# Shaping an antibody interface against a GntR repressor

The target was GntR from Paenarthrobacter nicotinovorans, a probable transcriptional repressor of the D-xylose utilization operon. The modelled site lay mostly on helices, with a few loop residues.

Target sequence: MDATSKRLTRTTVASQVRDFIVMEIAQGRLPLGAPVREMEIAAQLGTSQTPVREAFRELAALGLLESRIHVGTRVRQLAEKDLVEAVPIRSALEGIAGRLAANNYHKHAEEVRGSFEAMKEVAEGGDRRVFAAASTTFHRSVVRAAENASLLRAWNALGIEVMTILAMASSDIPLDDAAESHRPIVDALEAGDPELAEHALTHHVAAYLPATAHSNGGVDAAVQAS

Starting antibody Fv: VH: EVQLVESGGGLVQPGGSLKLSCAASGFTFSGYAMNWVRQAPGKGLEWVARIRSKANSYATYYADSVKDRFTISRDDSKNTAYLQMNNLKTEDTAVYYCARVPYKYLSHFDYWGQGTLVTVSS VL: QTVVTQEPSLTVSPGGTVTLTCGSSTGAVTDSYYPNWVQQKPGQAPRGLIGDTYNKHSGTPARFSGSLLGGKAALTLSGVQPEDEAEYYCLLYYGGAWVFGGGTKLTVL

Backbone model:
Amino acid sequence: MDATSKRLTRTTVASQVRDFIVMEIAQGRLPLGAPVREMEIAAQLGTSQTPVREAFRELAALGLLESRIHVGTRVRQLAEKDLVEAVPIRSALEGIAGRLAANNYHKHAEEVRGSFEAMKEVAEGGDRRVFAAASTTFHRSVVRAAENASLLRAWNALGIEVMTILAMASSDIPLDDAAESHRPIVDALEAGDPELAEHALTHHVAAYLPATAHSNGGVDAAVQAS
Amino acid sequence: EVQLVESGGGLVQPGGSLKLSCAASGFTFSGYAMNWVRQAPGKGLEWVARIRSKANSYATYYADSVKDRFTISRDDSKNTAYLQMNNLKTEDTAVYYCARVPYKYLSHFDYWGQGTLVTVSS
Amino acid sequence: QTVVTQEPSLTVSPGGTVTLTCGSSTGAVTDSYYPNWVQQKPGQAPRGLIGDTYNKHSGTPARFSGSLLGGKAALTLSGVQPEDEAEYYCLLYYGGAWVFGGGTKLTVL
């Protein structure tokens, strides 16, 4: 069976539809909780319903859309609330991770430095979804370097890739600049400086608050980091 | 309602300096990245420099052709962006436009000024 | 080194359909290049038409649409009007810098 090979070898209309919907959600043009209709998206993008349906399924798996039998598909309301509530928690967890990882960095240097360099390479390719995955891999490598299984489990539960997608889509930061913004984290870890690493991660993660959270009045110091 | 008005252009000899201003009105200036774009006579558009919003620490970016000679800056209290141009060369002769980009993404050079002419000639 | 390529000129009859393209020397153009389209009529300042690949500026006529097509950004005019005769620039983002294409002169005959 060669379905995986077909998917990996070409960009699909479905992936373009998916990226469009993510951007509309992140920019607030498609409100959280709003219904999302296959025919309207297909008409707007000049495509058939088949790739739109596939994009909806992918976005539901990512937690951005929800479908209810006999009700239809809508932007997940709970996903926004989880993101707004999760940023301070993620910031605290990754701050702790940075402090701990600074003492263990020599054992994890290849993974952490390698994921940072991979993120910079992906940024040159220009795909924000691919960048979000690379950024998530970098942050996971730092959390692994903390050598605290309970911390890693808590971190994994926060839906980090979704959060990163929304943060990248809601910022005017270019991908090269977004990648470079991780350098202070790497520098602090290489210096073995726990307080600097904690500070770098705490402030960096705070920048993931989506633009739609600003309209709800829940903005904190996180909006100032970039 | 949105307006961008460039000023400060003029005739200058090679090696000279000029400072351009872009006065903005009709929007919350501090939330937008501001750009300078130039057009040499009879030629196409060339991006020159960008300065980001306060939320992005006023980060600056330059085209290679002007790096180290030009400095972009802004004063949010005056709703004004600036372009300090030093060591001017004849190839810097152009109409200089300012343009804004919306806060949330690099999506639109949506509003442009009318431009100010800089002529570098002996 | 980085070059953004556009057709130097195109001609279309009033009411016709034309597609302008915008390619990058670095490879296929994606949304992450933030493709923008700018119109400039003779003797006038440029104005933004489309940004972020698809998104129309306020006041952009409905006959303009943006897309990605065959690894390039594309601007399609359906039902071209005489007043659409202008120069059209695309512009792409490359990690800190914007790069304009050479422009396409659209003639409406």

All structures and effects on binding were computed rather than measured. Each mutant was made from the working design, the best one so far. Numbering runs sequentially along each chain and follows no antibody scheme. Binder residues are marked heavy-chain or light-chain, and all others belong to the target.

## CDR-H3 and the light-chain loops

The first mutant combined heavy-chain Y105Q in CDR-H3 with light-chain T30A in CDR-L1. The starting design had no reliable pose, so neither old residue had known partners. The predicted interaction remained equally poor. The mutant could not be placed reliably either, and was dropped.

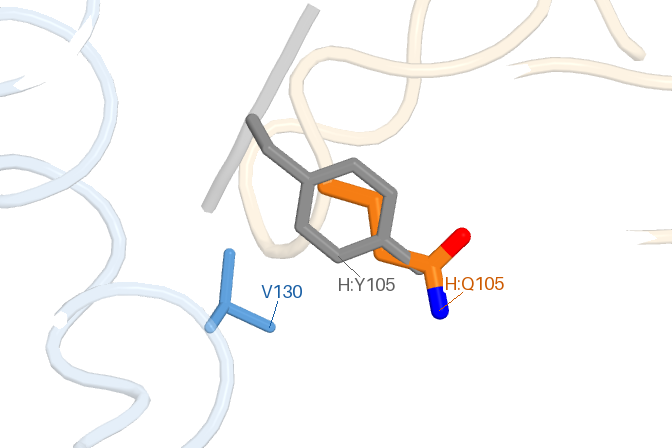
Heavy-chain Y105Q near Val130, with the old binder overlaid on the new pose, the old side chain gray, the new one orange and the target blue. Throughout, dashed lines are the polar contacts of just the one model drawn; the discussion ignores those that don't recur across predictions.

The same unplaced residues were next changed by heavy-chain Y105K and light-chain T30H. Predicted affinity matched that of the working design. Lysine and histidine brought no dependable pose, and the starting sequence was kept.

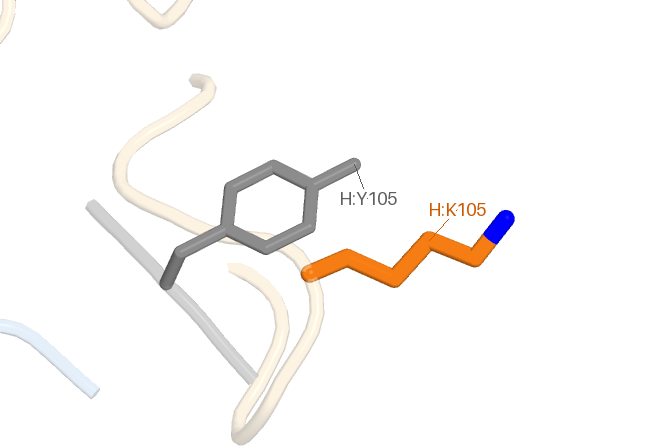
Heavy-chain Y105K, with the old binder overlaid on the new pose and no target residue near enough to draw.

Heavy-chain V101N made a hydrophobic CDR-H3 position polar, while light-chain D52S removed a charge from CDR-L2. Again, no earlier contacts could be assigned. The pair yielded a binder predicted to grip far more firmly, and it became the working design. A pose emerged in which heavy-chain Asn101 grazed Glu121 and light-chain Ser52 had no stable partner. Losing a carboxylate may have eased the approach to a glutamate-rich surface, but neither mutation could be credited alone.

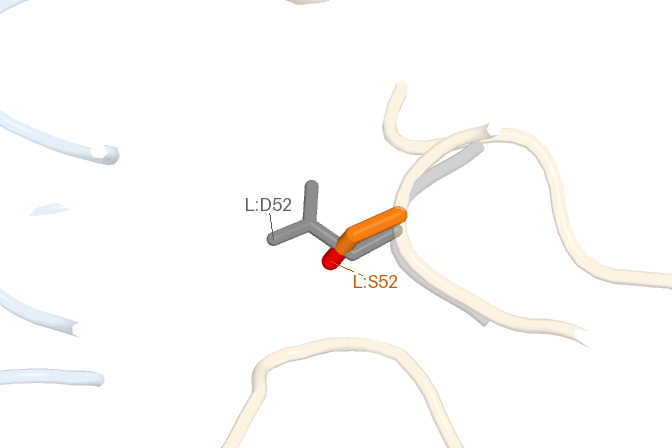
Light-chain D52S, with the old binder overlaid on the new pose and no target residue near enough to draw.

Light-chain S32K and Y93H came next. The serine had hydrogen-bonded to Glu111 and Arg144, while the CDR-L3 tyrosine had rested on Ala118 and hydrogen-bonded to Glu121. Affinity was estimated to be far lower than that of the working design. The pose became uncertain, and the pair was discarded. Lysine may have been too long for the serine's niche, or histidine too short to stand in for the tyrosine hydroxyl.

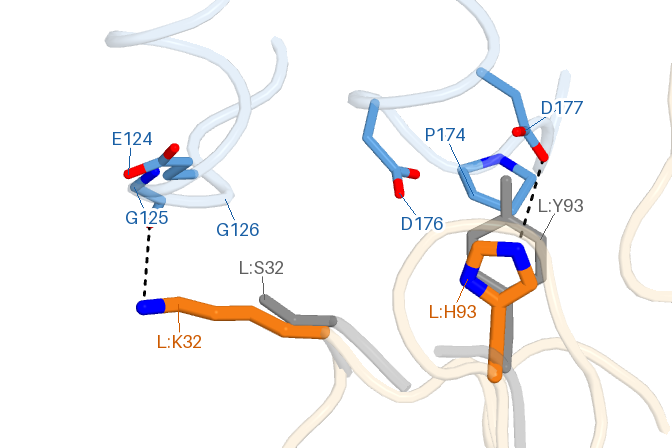
Light-chain S32K and Y93H, with the old binder overlaid on the new pose, showing Glu124, Gly125, Gly126, Pro174, Asp176 and Asp177.

## CDR-H2, CDR-L2 and the surrounding loops

Heavy-chain K54T and A59D were combined with light-chain N55D. The two heavy-chain residues had lacked stable contacts, and the asparagine had only brushed Met23 and Arg29. In this mutant the modelled interaction was strengthened, and all three mutations were carried forward. Light-chain Asp55 formed a salt bridge with Arg29, a plausible contributor that was not tested alone. Light-chain Tyr93 also settled against Glu121, while heavy-chain Leu106 left Val122.

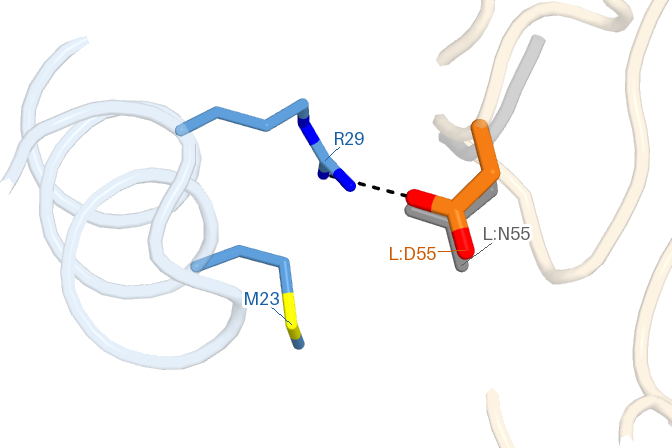
Light-chain N55D beside Met23 and Arg29.

Heavy-chain G31N and Y105D replaced a glycine with no lasting partner and a tyrosine that lay against Val130. Predicted affinity decreased, and the mutant was set aside. Heavy-chain Asn31 made no stable contact, and heavy-chain Asp105 scarcely reached Val130, suggesting that a small charged group was a poor substitute for a ring against valine. Heavy-chain Arg52 gained a salt bridge to Glu121, but light-chain Tyr93 lost its hold on that residue.

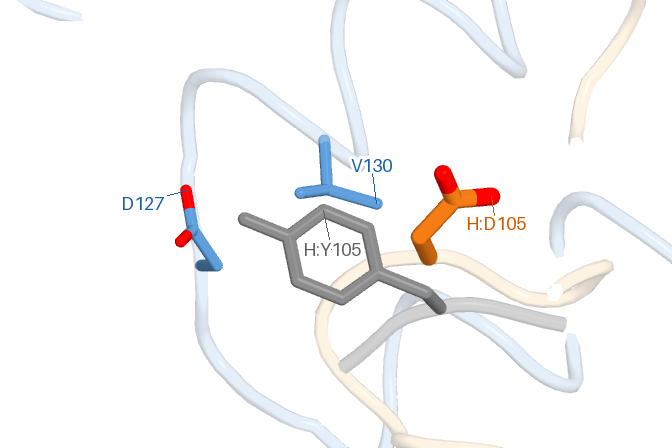
Heavy-chain Y105D beside Asp127 and Val130.

Heavy-chain N56R and K104T altered residues that had rested against Glu124 and Asp127, respectively. The resulting binder probably gripped less firmly in the prediction, and was not kept. Heavy-chain Arg56 formed a salt bridge with Asp176, and heavy-chain Thr104 met Val130. However, heavy-chain Tyr105 left Val130, and light-chain Thr30 lost its hydrogen bond to Arg144. Reaching new partners may have drawn the antibody away from established ones.

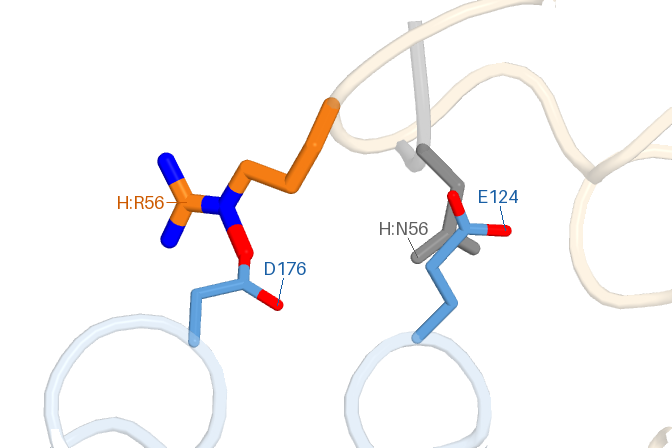
Heavy-chain N56R near Glu124 and Asp176, with the old binder overlaid on the new pose.

Light-chain S52H enlarged a serine that had no persistent target contact. Affinity was estimated to be close to that of the working design, so serine stayed. The histidine lay against Ala133 and hydrogen-bonded to Thr137, while light-chain Tyr34 shifted from Thr137 to Ala134. The new contacts may simply have offset the cost of rearranging and burying polar groups.

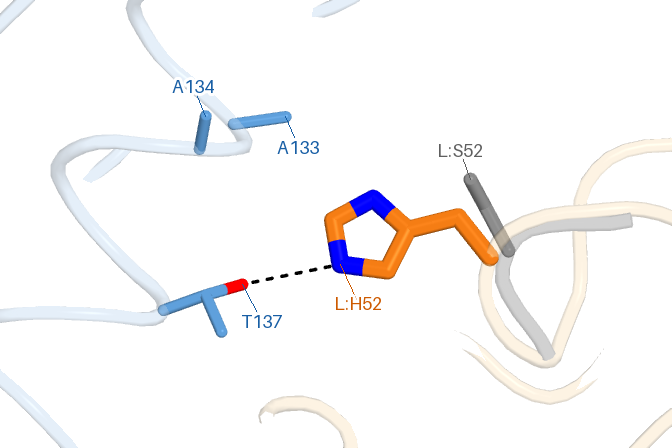
Light-chain S52H beside Ala133, Ala134 and Thr137.

## CDR-L1 and the heavy-chain loops

Heavy-chain G31N returned, now with light-chain N36Y. Neither old residue had touched the target consistently. The predicted interaction was strengthened, and both mutations entered the working design. Neither new residue made a stable contact, so contacts did not explain the gain. The result did suggest that heavy-chain Y105D had been the likelier liability in the earlier pairing.

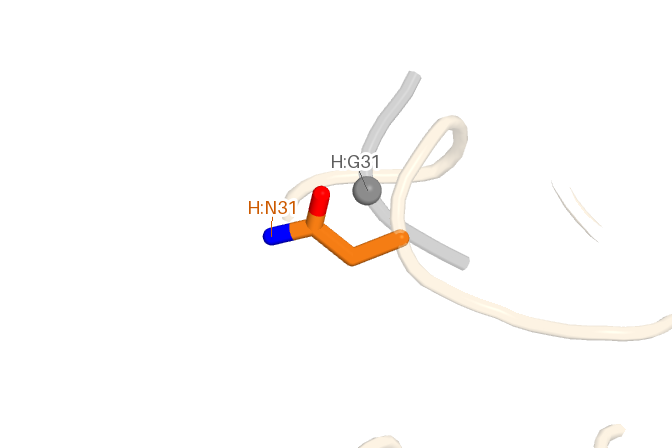
Heavy-chain G31N, with no target residue near enough to draw.

Light-chain S32N changed only the serine that hydrogen-bonded to Glu111 and Arg144. Computed affinity fell sharply relative to the working design. No reliable pose remained, and the mutation was rejected. Asparagine can also form hydrogen bonds, so the position probably required serine's small size and geometry, a reading that also fitted the earlier lysine mutant.

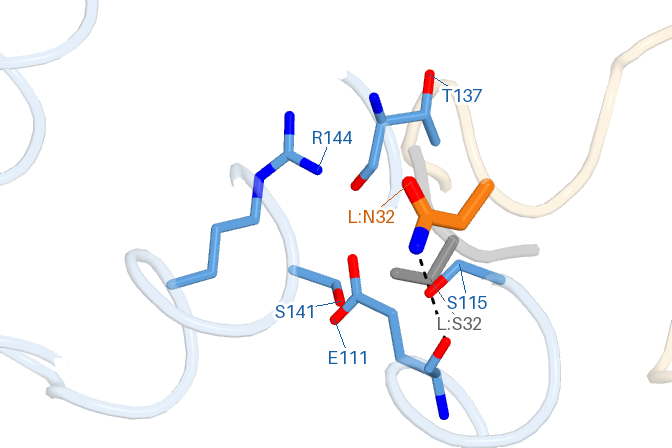
Light-chain S32N among Glu111, Ser115, Thr137, Ser141 and Arg144.

Heavy-chain Y105D was then paired with light-chain D31E. The tyrosine had covered Val130, and the light-chain aspartate had hydrogen-bonded to Thr137 and formed salt bridges with Arg140 and Arg144. The pair yielded a binder expected to grip far less firmly, and was dropped. Light-chain Glu31 kept the salt bridges but lost the hydrogen bond, while heavy-chain Asp105 had no stable partner. Light-chain Thr26 also parted from Glu110. Glutamate's extra methylene may have displaced CDR-L1, though its effect could not be separated from loss of the ring.

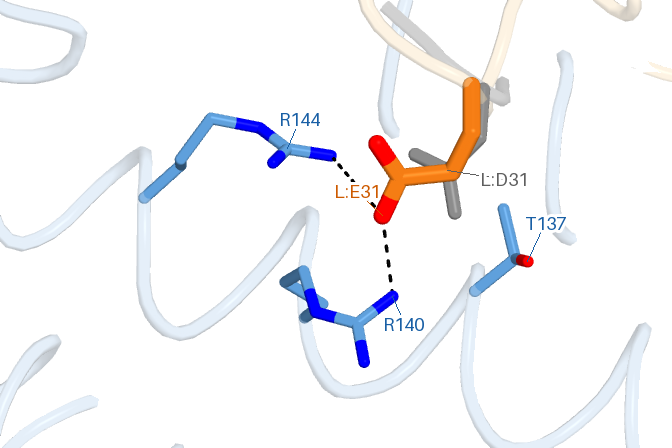
Light-chain D31E beside Thr137, Arg140 and Arg144.

Heavy-chain A55K lengthened a CDR-H2 residue that had no regular partner. Affinity was estimated to be slightly higher than that of the working design, and the mutation was adopted. The lysine lay along Glu124 and hydrogen-bonded to its backbone. No salt bridge appeared, so the modest benefit probably came from its reach and its ability to donate a hydrogen bond.

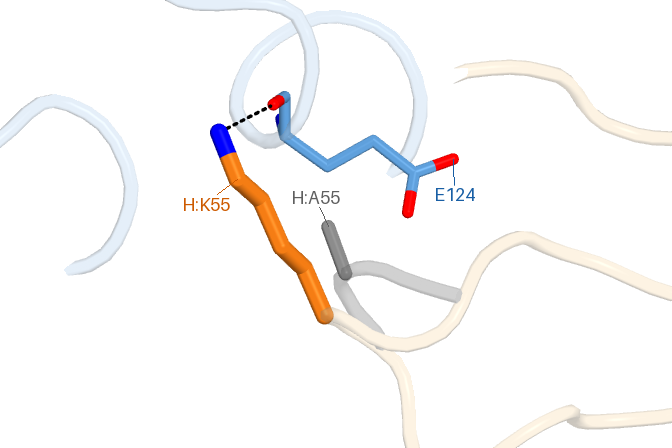
Heavy-chain A55K beside Glu124.

Light-chain Y33N replaced a tyrosine that hydrogen-bonded to Glu110 and leaned on Glu111. In this mutant the modelled interaction was weakened, so tyrosine was retained. Asparagine held neither partner, presumably because it was too short, and light-chain Thr26 also lost Glu110. New light-chain contacts with Gln16 and Met23 apparently did not compensate.

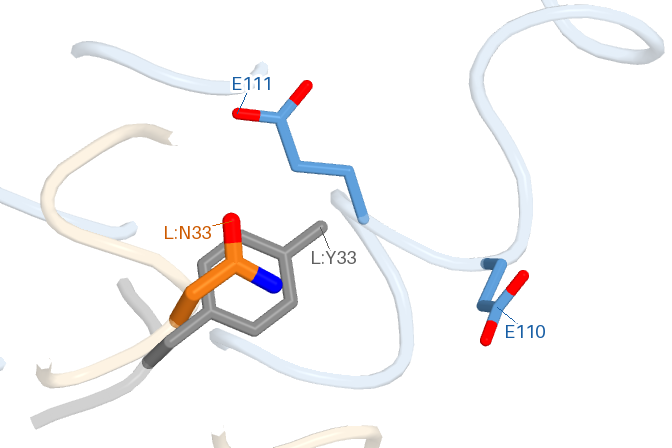
Light-chain Y33N beside Glu110 and Glu111.

Light-chain T30Q changed a threonine that nestled against Glu111 and Arg144 and hydrogen-bonded to both. Predicted affinity decreased greatly, and the working design stood. Glutamine kept Arg144 but lost Glu111, and light-chain Asp31 came close to that glutamate's like charge. Across the interface, heavy-chain Lys55 and Asn56 lost their hydrogen bonds to Glu124. The longer side chain probably disturbed a closely fitted polar network and shifted the antibody.

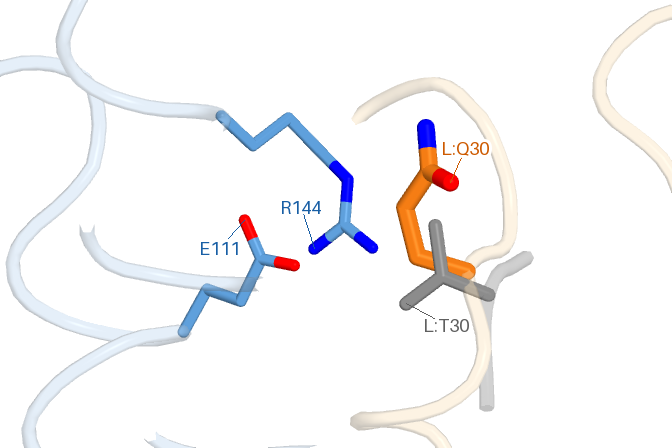
Light-chain T30Q beside Glu111 and Arg144.

## The whole interface

The best design carried heavy-chain G31N, K54T, A55K, A59D and V101N with light-chain N36Y, D52S and N55D. Its interface was modelled with confidence, and it was predicted to bind far better than the start.

Final sequence: VH: EVQLVESGGGLVQPGGSLKLSCAASGFTFSNYAMNWVRQAPGKGLEWVARIRSTKNSYDTYYADSVKDRFTISRDDSKNTAYLQMNNLKTEDTAVYYCARNPYKYLSHFDYWGQGTLVTVSS VL: QTVVTQEPSLTVSPGGTVTLTCGSSTGAVTDSYYPYWVQQKPGQAPRGLIGSTYDKHSGTPARFSGSLLGGKAALTLSGVQPEDEAEYYCLLYYGGAWVFGGGTKLTVL

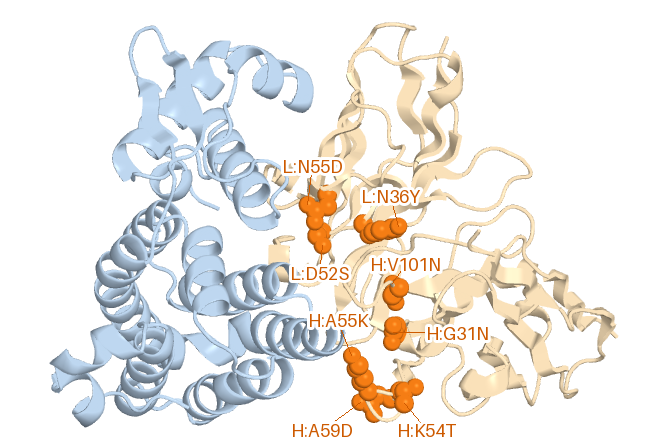
The final complex, with the target pale blue, the binder pale orange and side chains that differ from the start as orange spheres.

The predictions favored compact polar side chains in CDR-L1: light-chain Thr30 and Ser32 bonding to Glu111 and Arg144, and light-chain Asp31 meeting Thr137, Arg140 and Arg144. Around this cluster they favored tyrosines, with light-chain Tyr33 at Glu110 and Glu111, light-chain Tyr93 at Ala118 and Glu121, and heavy-chain Tyr105 on Val130. Of these preferences, only those at light-chain positions 30, 32 and 33 were isolated by single mutations.

The favored design met the acidic stretch of Glu117, Glu121, Glu124 and Asp127 with basic or hydrogen-bonding side chains, namely heavy-chain Arg50, Arg52, Lys55, Asn56 and Lys104. Light-chain Asp55 supplied the opposite charge for Arg29. The predictions argued against lengthening the compact CDR-L1 residues, even with similar chemistry, against shrinking the contacting tyrosines, and against gaining a new salt bridge at the expense of established contacts.